# Shaping a minibinder against an EscE/YscE/SsaE co-chaperone

The starting design was a 70-residue, three-helix minibinder that laid its first and third helices against a helical target, an EscE/YscE/SsaE family type III secretion needle protein co-chaperone from a Gammaproteobacteria bacterium.

Target sequence: MANAEQEKIVMEIETRLKEDRDGSLRSSVAAGIDEQIAGIDTALKRGVPPAEYERLNTLKSGLESASLILDRTWSHYHG

Starting binder: FSKEVLEFILSLVESGKFKPFASKLKEKLKEFRKALKEFDEDDPETEEKLEEAFEPFAKALKEEVEKYFS

Predicted complex (target, then binder):
């Protein structure tokens, strides 16, 4: 059962991306995602146990997937 | 981890445009959103719980993206 507040947030995100004709919002969110990926890469370079290494790569791949979804959603509205 | 960025990601995945993702990821989205609401940047325990909740979501998200966008 959907929360009305959650539905409002989802619709606001869609509206913000539709209104984002110059790509400023897309670029800002993508940069935030890239910053988190860079933090993961820094941790991996320090060296981590094998189980942690696999976990961090999983987190990174999820962030990369989210960036792709963001780009494809933006392109859907503006492409 | 940036709370605002992660909240944006969750809302994006839940949008109607990616309805098949939201349906398959529903429980993982719930757990990730719960952990994100509790996340405090100054509390390492909440960060660890956020990573634990994000990991299954990240795996499922990658699988759906590869299937949907390949």
């Amino acid at each position: 059962m959907a929360n009305a507040e959650q539905e409002k947030i989802v619709m606001e995100i869609e509206t913000r991306l539709k209104e984002d004709r110059d790509g400023s919002l897309r670029s800002s969110v993508a940069a935030g995602i890239d910053e988190q990926i860079a933090g993961i890469d820094t941790a991996l370079k320090r060296g981590v146990p094998p189980a942690e290494y696999e976990r961090l790569n999983t987190l990174k791949s999820g962030l990369e997937s989210a960036s792709l979804i963001l780009d494809r959603t933006w392109s859907h509205y503006h492409g | 981890f940036s709370k605002e960025v992660l909240e944006f990601i969750l809302s994006l995945v839940e949008s109607g445009k990616f309805k098949p993702f939201a349906s398959k990821l529903k429980e993982k989205l719930k757990e990730f959103r719960k952990a994100l609401k509790e996340f405090d940047e100054d509390d390492p325990e909440t960060e660890e719980k956020l990573e634990e909740a994000f990991e299954p979501f990240a795996k499922a998200l990658k699988e759906e993206v590869e299937k949907y966008f390949s």

From binder helix 1, V5, F8, I9 and L12 covered a hydrophobic surface including target I13, V29, I33, A66 and L70. From helix 3, F54, L61, V65 and F69 followed the target from L59 to R72, while binder E48 and E51 formed salt bridges with target R55.

All structures and binding effects here are model predictions, and experiments might disagree. Each round was compared with the incumbent, the best design up to that point.

## 1. L6P+E55L+F69L

This combination was predicted to be severely damaging. Binder E55 had rested against target R55 and T58, and F69 against target L68, I69 and R72. The variant could not be placed reliably, so its contacts were unknown, but a proline inside helix 1 may have distorted the binding face.

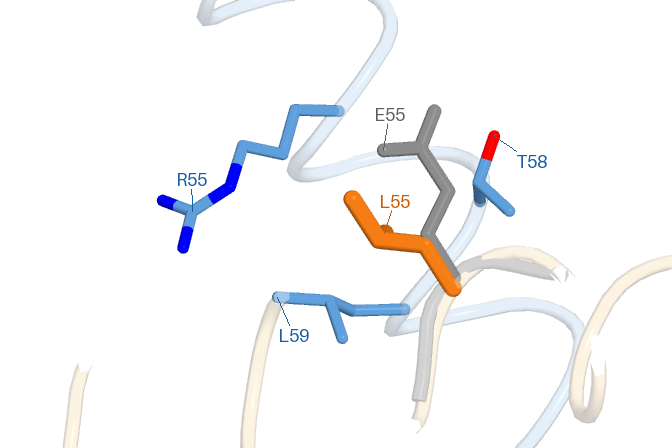
Binder E55L beside target R55, T58 and L59, with the old side chain gray, the new one orange and the target's residues blue. These views use one predicted model apiece and draw its polar contacts as dashes; some don't hold up in repeat predictions, and the text doesn't count them.

## 2. V5F+I9F+V13G

The predicted effect was strongly negative, and no dependable binding mode emerged. Binder V5 had fitted against target G32 and I33, and I9 against target I33 and A66. Two aromatic rings may have crowded this close approach, while glycine could have loosened the helix.

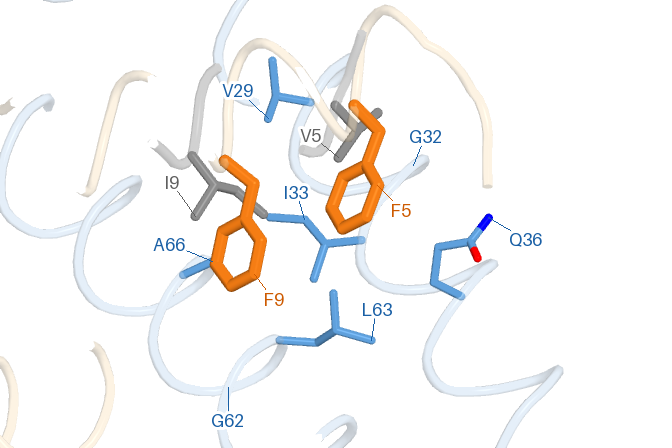
Binder V5F+I9F with target V29, G32, I33, Q36 and A66.

## 3. F1L+V5H+F8L

These substitutions were expected to reduce affinity sharply. Binder F8 had reached target I13, L17, V29 and L70, whereas F1 only grazed the surface. With the new placement uncertain, one possible cause was polar histidine at position 5 facing the target's hydrophobic I33.

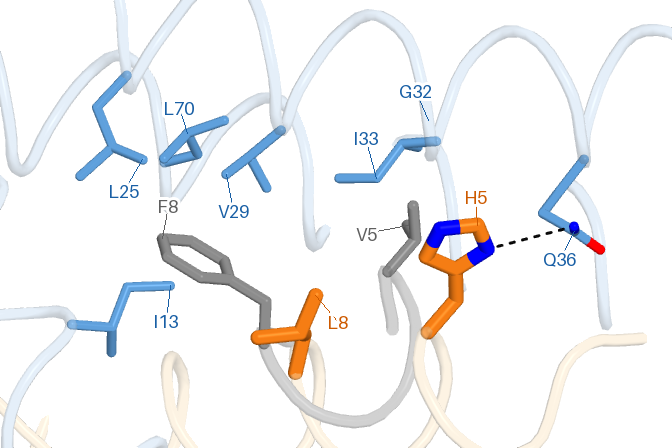
Binder V5H+F8L near target I13, V29, G32, I33 and L70.

## 4. E14D+S15P+K59E

The prediction was strongly negative, with no convincing complex. Binder E14 had hydrogen-bonded to target Q6, S15 had touched target E14, and K59 had met target T58. A shorter acid, a stiffer loop or the reversed charge could each have contributed.

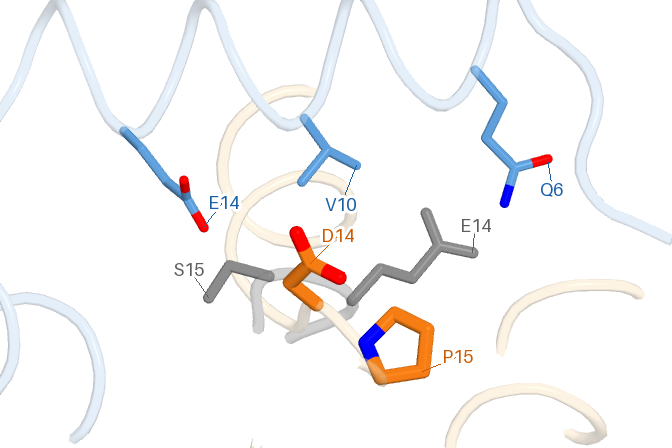
Binder E14D+S15P, laid onto the earlier design's pose, beside target Q6, V10 and E14.

## 5. V5I

V5I was predicted to be tolerated, with no clear gain, and the starting design stayed. Isoleucine kept valine's contacts with target G32 and I33 and reached Q36, which also gained a backbone hydrogen bond with binder S2. There seemed to be room for a slightly larger aliphatic group.

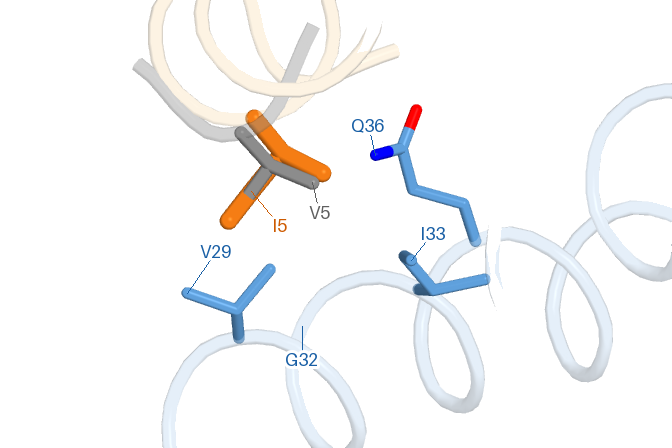
Binder V5I against target V29, G32, I33 and Q36.

## 6. F8L

On its own, F8L was expected to leave affinity about unchanged, and it was not kept. Leucine held target V29 but lost I13, L17 and L70. The ring thus appeared dispensable, and its removal alone was unlikely to explain round 3.

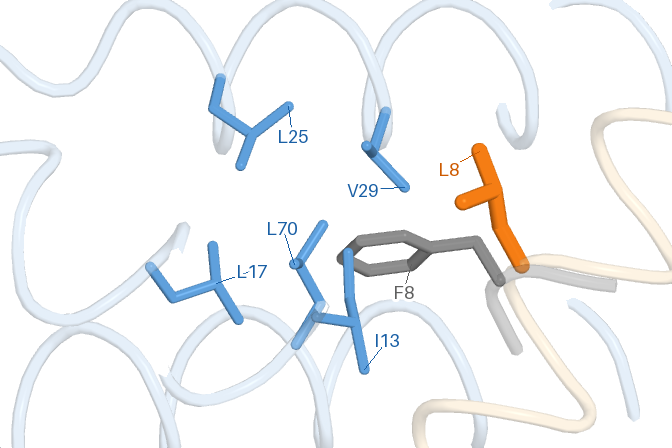
Binder F8L among target I13, L17, L25, V29 and L70.

## 7. I9F+G16E+V65L

This set was predicted to be damaging and left the binder's position unresolved. Binder V65 had sat against target S65, L68 and I69, and G16 had made a backbone hydrogen bond to target E14. As in round 2, I9F may have been too bulky, though it was never tested alone.

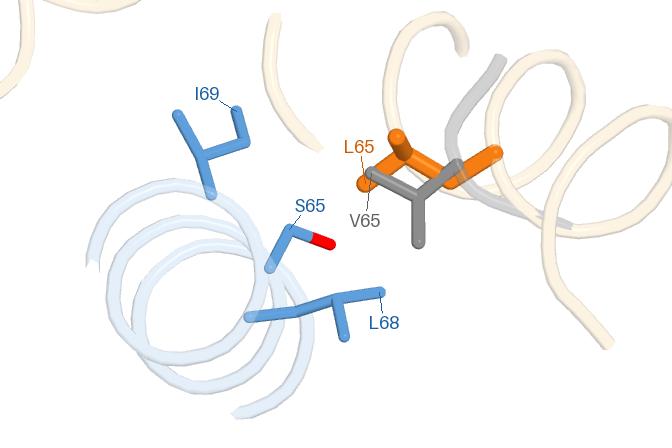
Binder V65L beside target S65, L68 and I69.

## 8. L6I+F21Y+L61G

The predicted effect was negative, and no trustworthy arrangement was found. Binder L61 had covered target S65, A66 and I69, with F21 also touching that isoleucine. Glycine at 61 removed a packing side chain and may have destabilized helix 3.

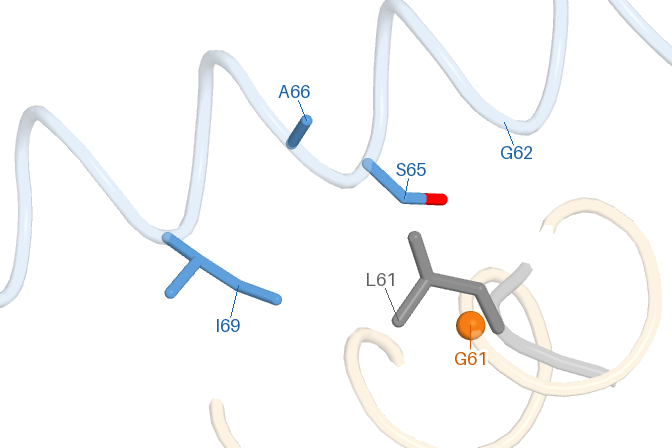
Binder L61G opposite target G62, S65, A66 and I69.

## 9. S11A+K17P+K28P

Together these were predicted to be advantageous, and the variant became the incumbent. Binder A11 kept target I13 and added V10, while P17 kept target H76 and added T73. Alanine plausibly suited the nonpolar patch, and proline may have steadied the loop. Binder position 28 made no lasting contact before or after, and no single substitution could be credited.

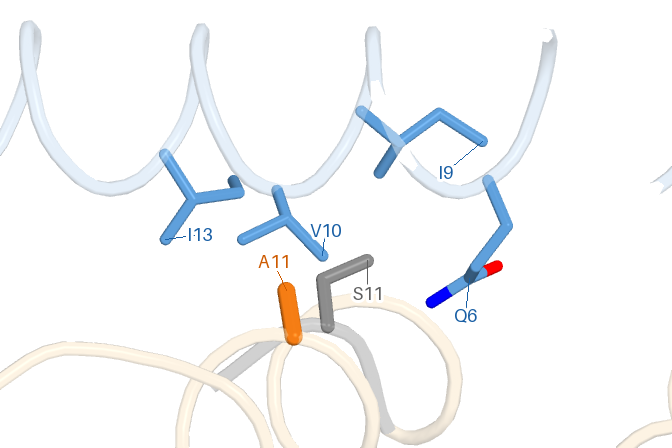
Binder S11A facing target Q6, I9, V10 and I13.

## 10. F1M+T46S

The pair was expected to enhance affinity and was carried forward. Binder F1 had skimmed target Q36 and L59, and M1 only brushed the glutamine. Neither residue at binder position 46 engaged the target steadily, so the contacts did not explain the gain.

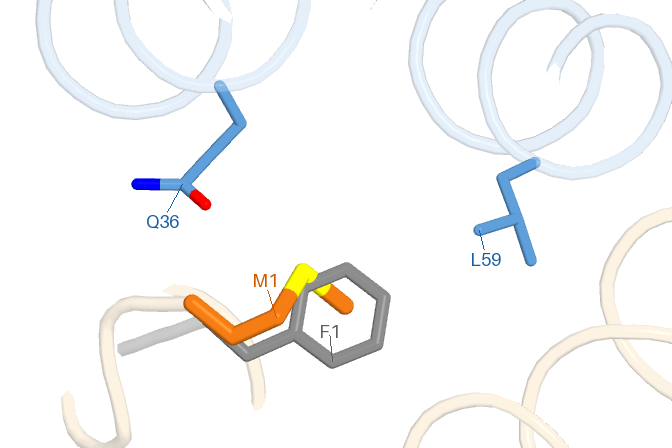
Binder F1M near target Q36 and L59.

## 11. F8M

The predicted effect was positive, and F8M joined the incumbent. Methionine retained target I13 and V29 while giving up L17 and L25. Target Q36 gained a backbone hydrogen bond with binder S2 and packing from V5, although other contacts lapsed, including binder L12 with target T73. A flexible chain may have let helix 1 settle while still reaching target I13, which leucine had missed in an earlier background.

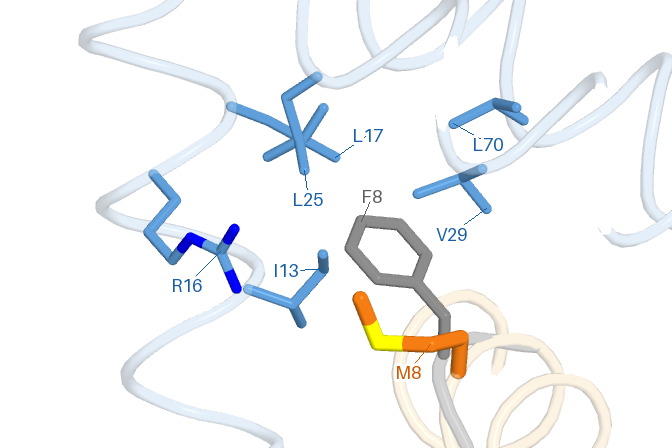
Binder F8M among target I13, R16, L17, L25, V29 and L70.

## 12. G16E+K62E

These substitutions were expected to reduce affinity and were dropped. Binder E16 made a backbone hydrogen bond to target E14, which glycine by then hardly touched, and E62 met target S61 as lysine had. Binder P17 lost target T73, but other contacts appeared. Added negative charge, particularly beside target E14, may have outweighed them.

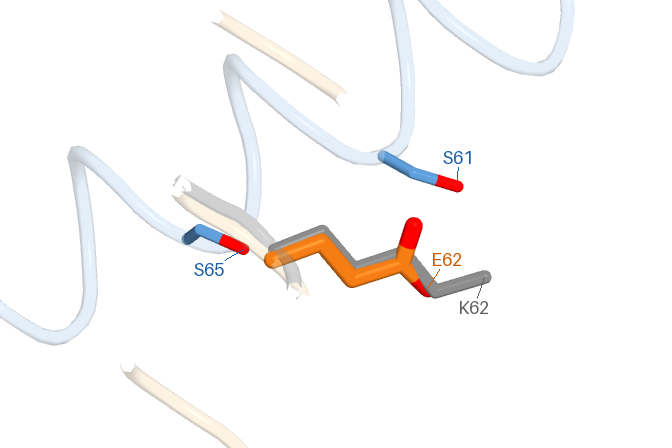
Binder K62E beside target S61 and S65.

## 13. M1L+V5I+S46T

This trio was predicted to be highly damaging. Binder position 5 lost target Q36, M8 lost target I13, and I9 lost target I33, suggesting that helix 1 had shifted. Binder position 1 remained marginal and 46 made no steady contact. V5I had been tolerated earlier, so the cost probably involved its companions or the changed background.

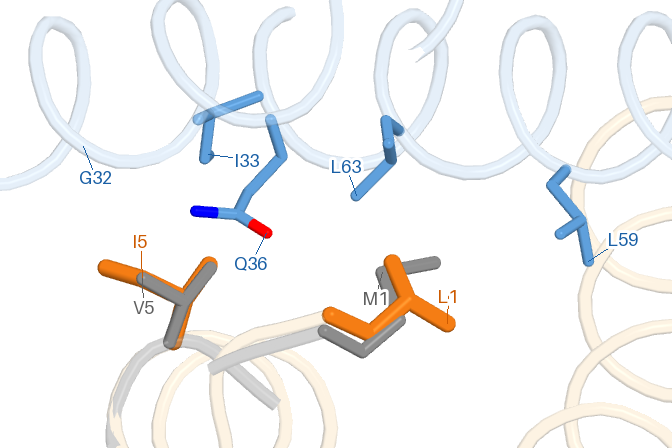
Binder M1L+V5I with target G32, I33, Q36, L59 and L63.

## 14. M1F+F18D+F69D

A large reduction in affinity was expected. Binder F18 had lain against target I69 and R72, and F69 against target L68 and R72. Neither aspartate held a steady contact, despite the nearby arginine. Lost hydrophobic cover probably outweighed the new contact between binder F1 and target L59.

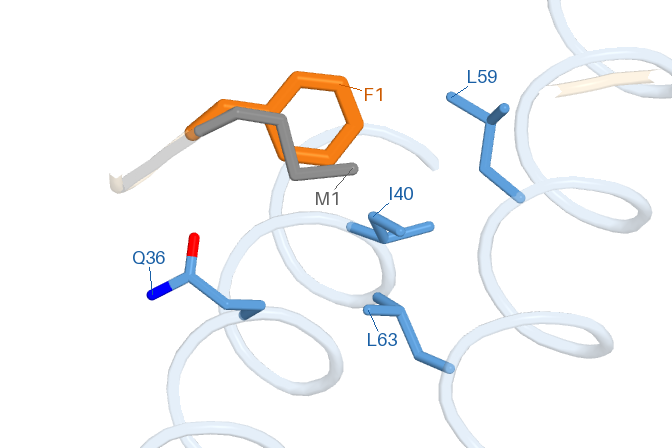
Binder M1F near target Q36, I40, L59 and L63.

## 15. F18Q

F18Q was predicted to be damaging, so the round 11 design remained the incumbent. Glutamine still touched target I69 but no longer R72. As with aspartate, a polar group seemed a poor substitute for a ring that could cover both isoleucine and arginine.

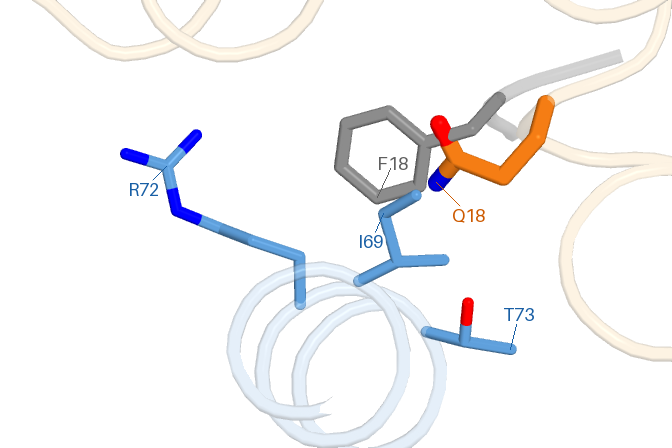
Binder F18Q against target I69, R72 and T73.

## 16. E7M+E14Y+L61F

The predicted effect was positive, and all three were kept. Binder M7 packed against target Q6 and I9, where glutamate had only grazed Q6. Binder F61 retained target S65, A66 and I69 and added G62, while Y14 stayed peripheral. Despite some contacts lost elsewhere, extra nonpolar coverage may have helped, since the target's small glycine and alanine offered room for a ring. The individual contributions were not separated.

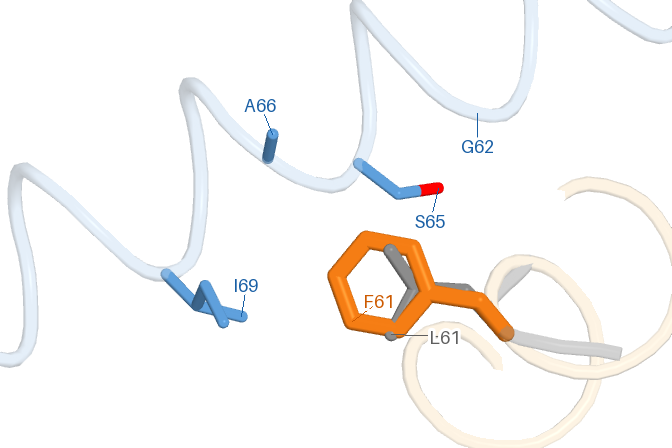
Binder L61F over target G62, S65, A66 and I69.

## What this target wants

The best design came from round 16 and was predicted to bind far better than the start. It carried F1M+E7M+F8M+S11A+E14Y+K17P+K28P+T46S+L61F.

Final binder: MSKEVLMMILALVYSGPFKPFASKLKEPLKEFRKALKEFDEDDPESEEKLEEAFEPFAKAFKEEVEKYFS

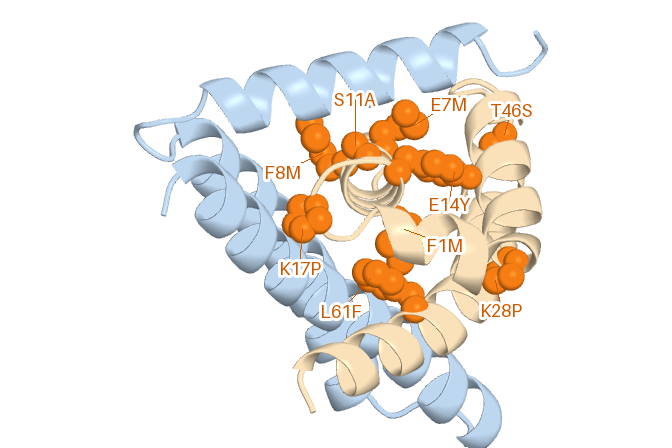
The final complex, with the target pale blue, the binder pale orange and side chains that differ from the start as orange spheres.

The predictions favored a largely hydrophobic face built from two helices and a loop. On binder helix 1, that meant compact aliphatic residues at 5 and 9, flexible methionine at 8 against target I13 and V29, and leucine at 12. On helix 3, F54, F61, V65 and F69 covered the target from L59 to R72, with binder E51 and E55 pairing with target R55. In the binder loop, phenylalanine at 18 was preferred to the polar replacements tried. Binder M7, A11, P17 and F61 added packing, but were favored only within combinations.

The predictions disfavored sets that put proline inside helix 1, rings at 5 or 9, glycine at 61, or acids at 16, 18, 59, 62 or 69. Those warnings came from grouped substitutions, so the firmest single lessons were methionine at binder position 8 and keeping the ring at 18.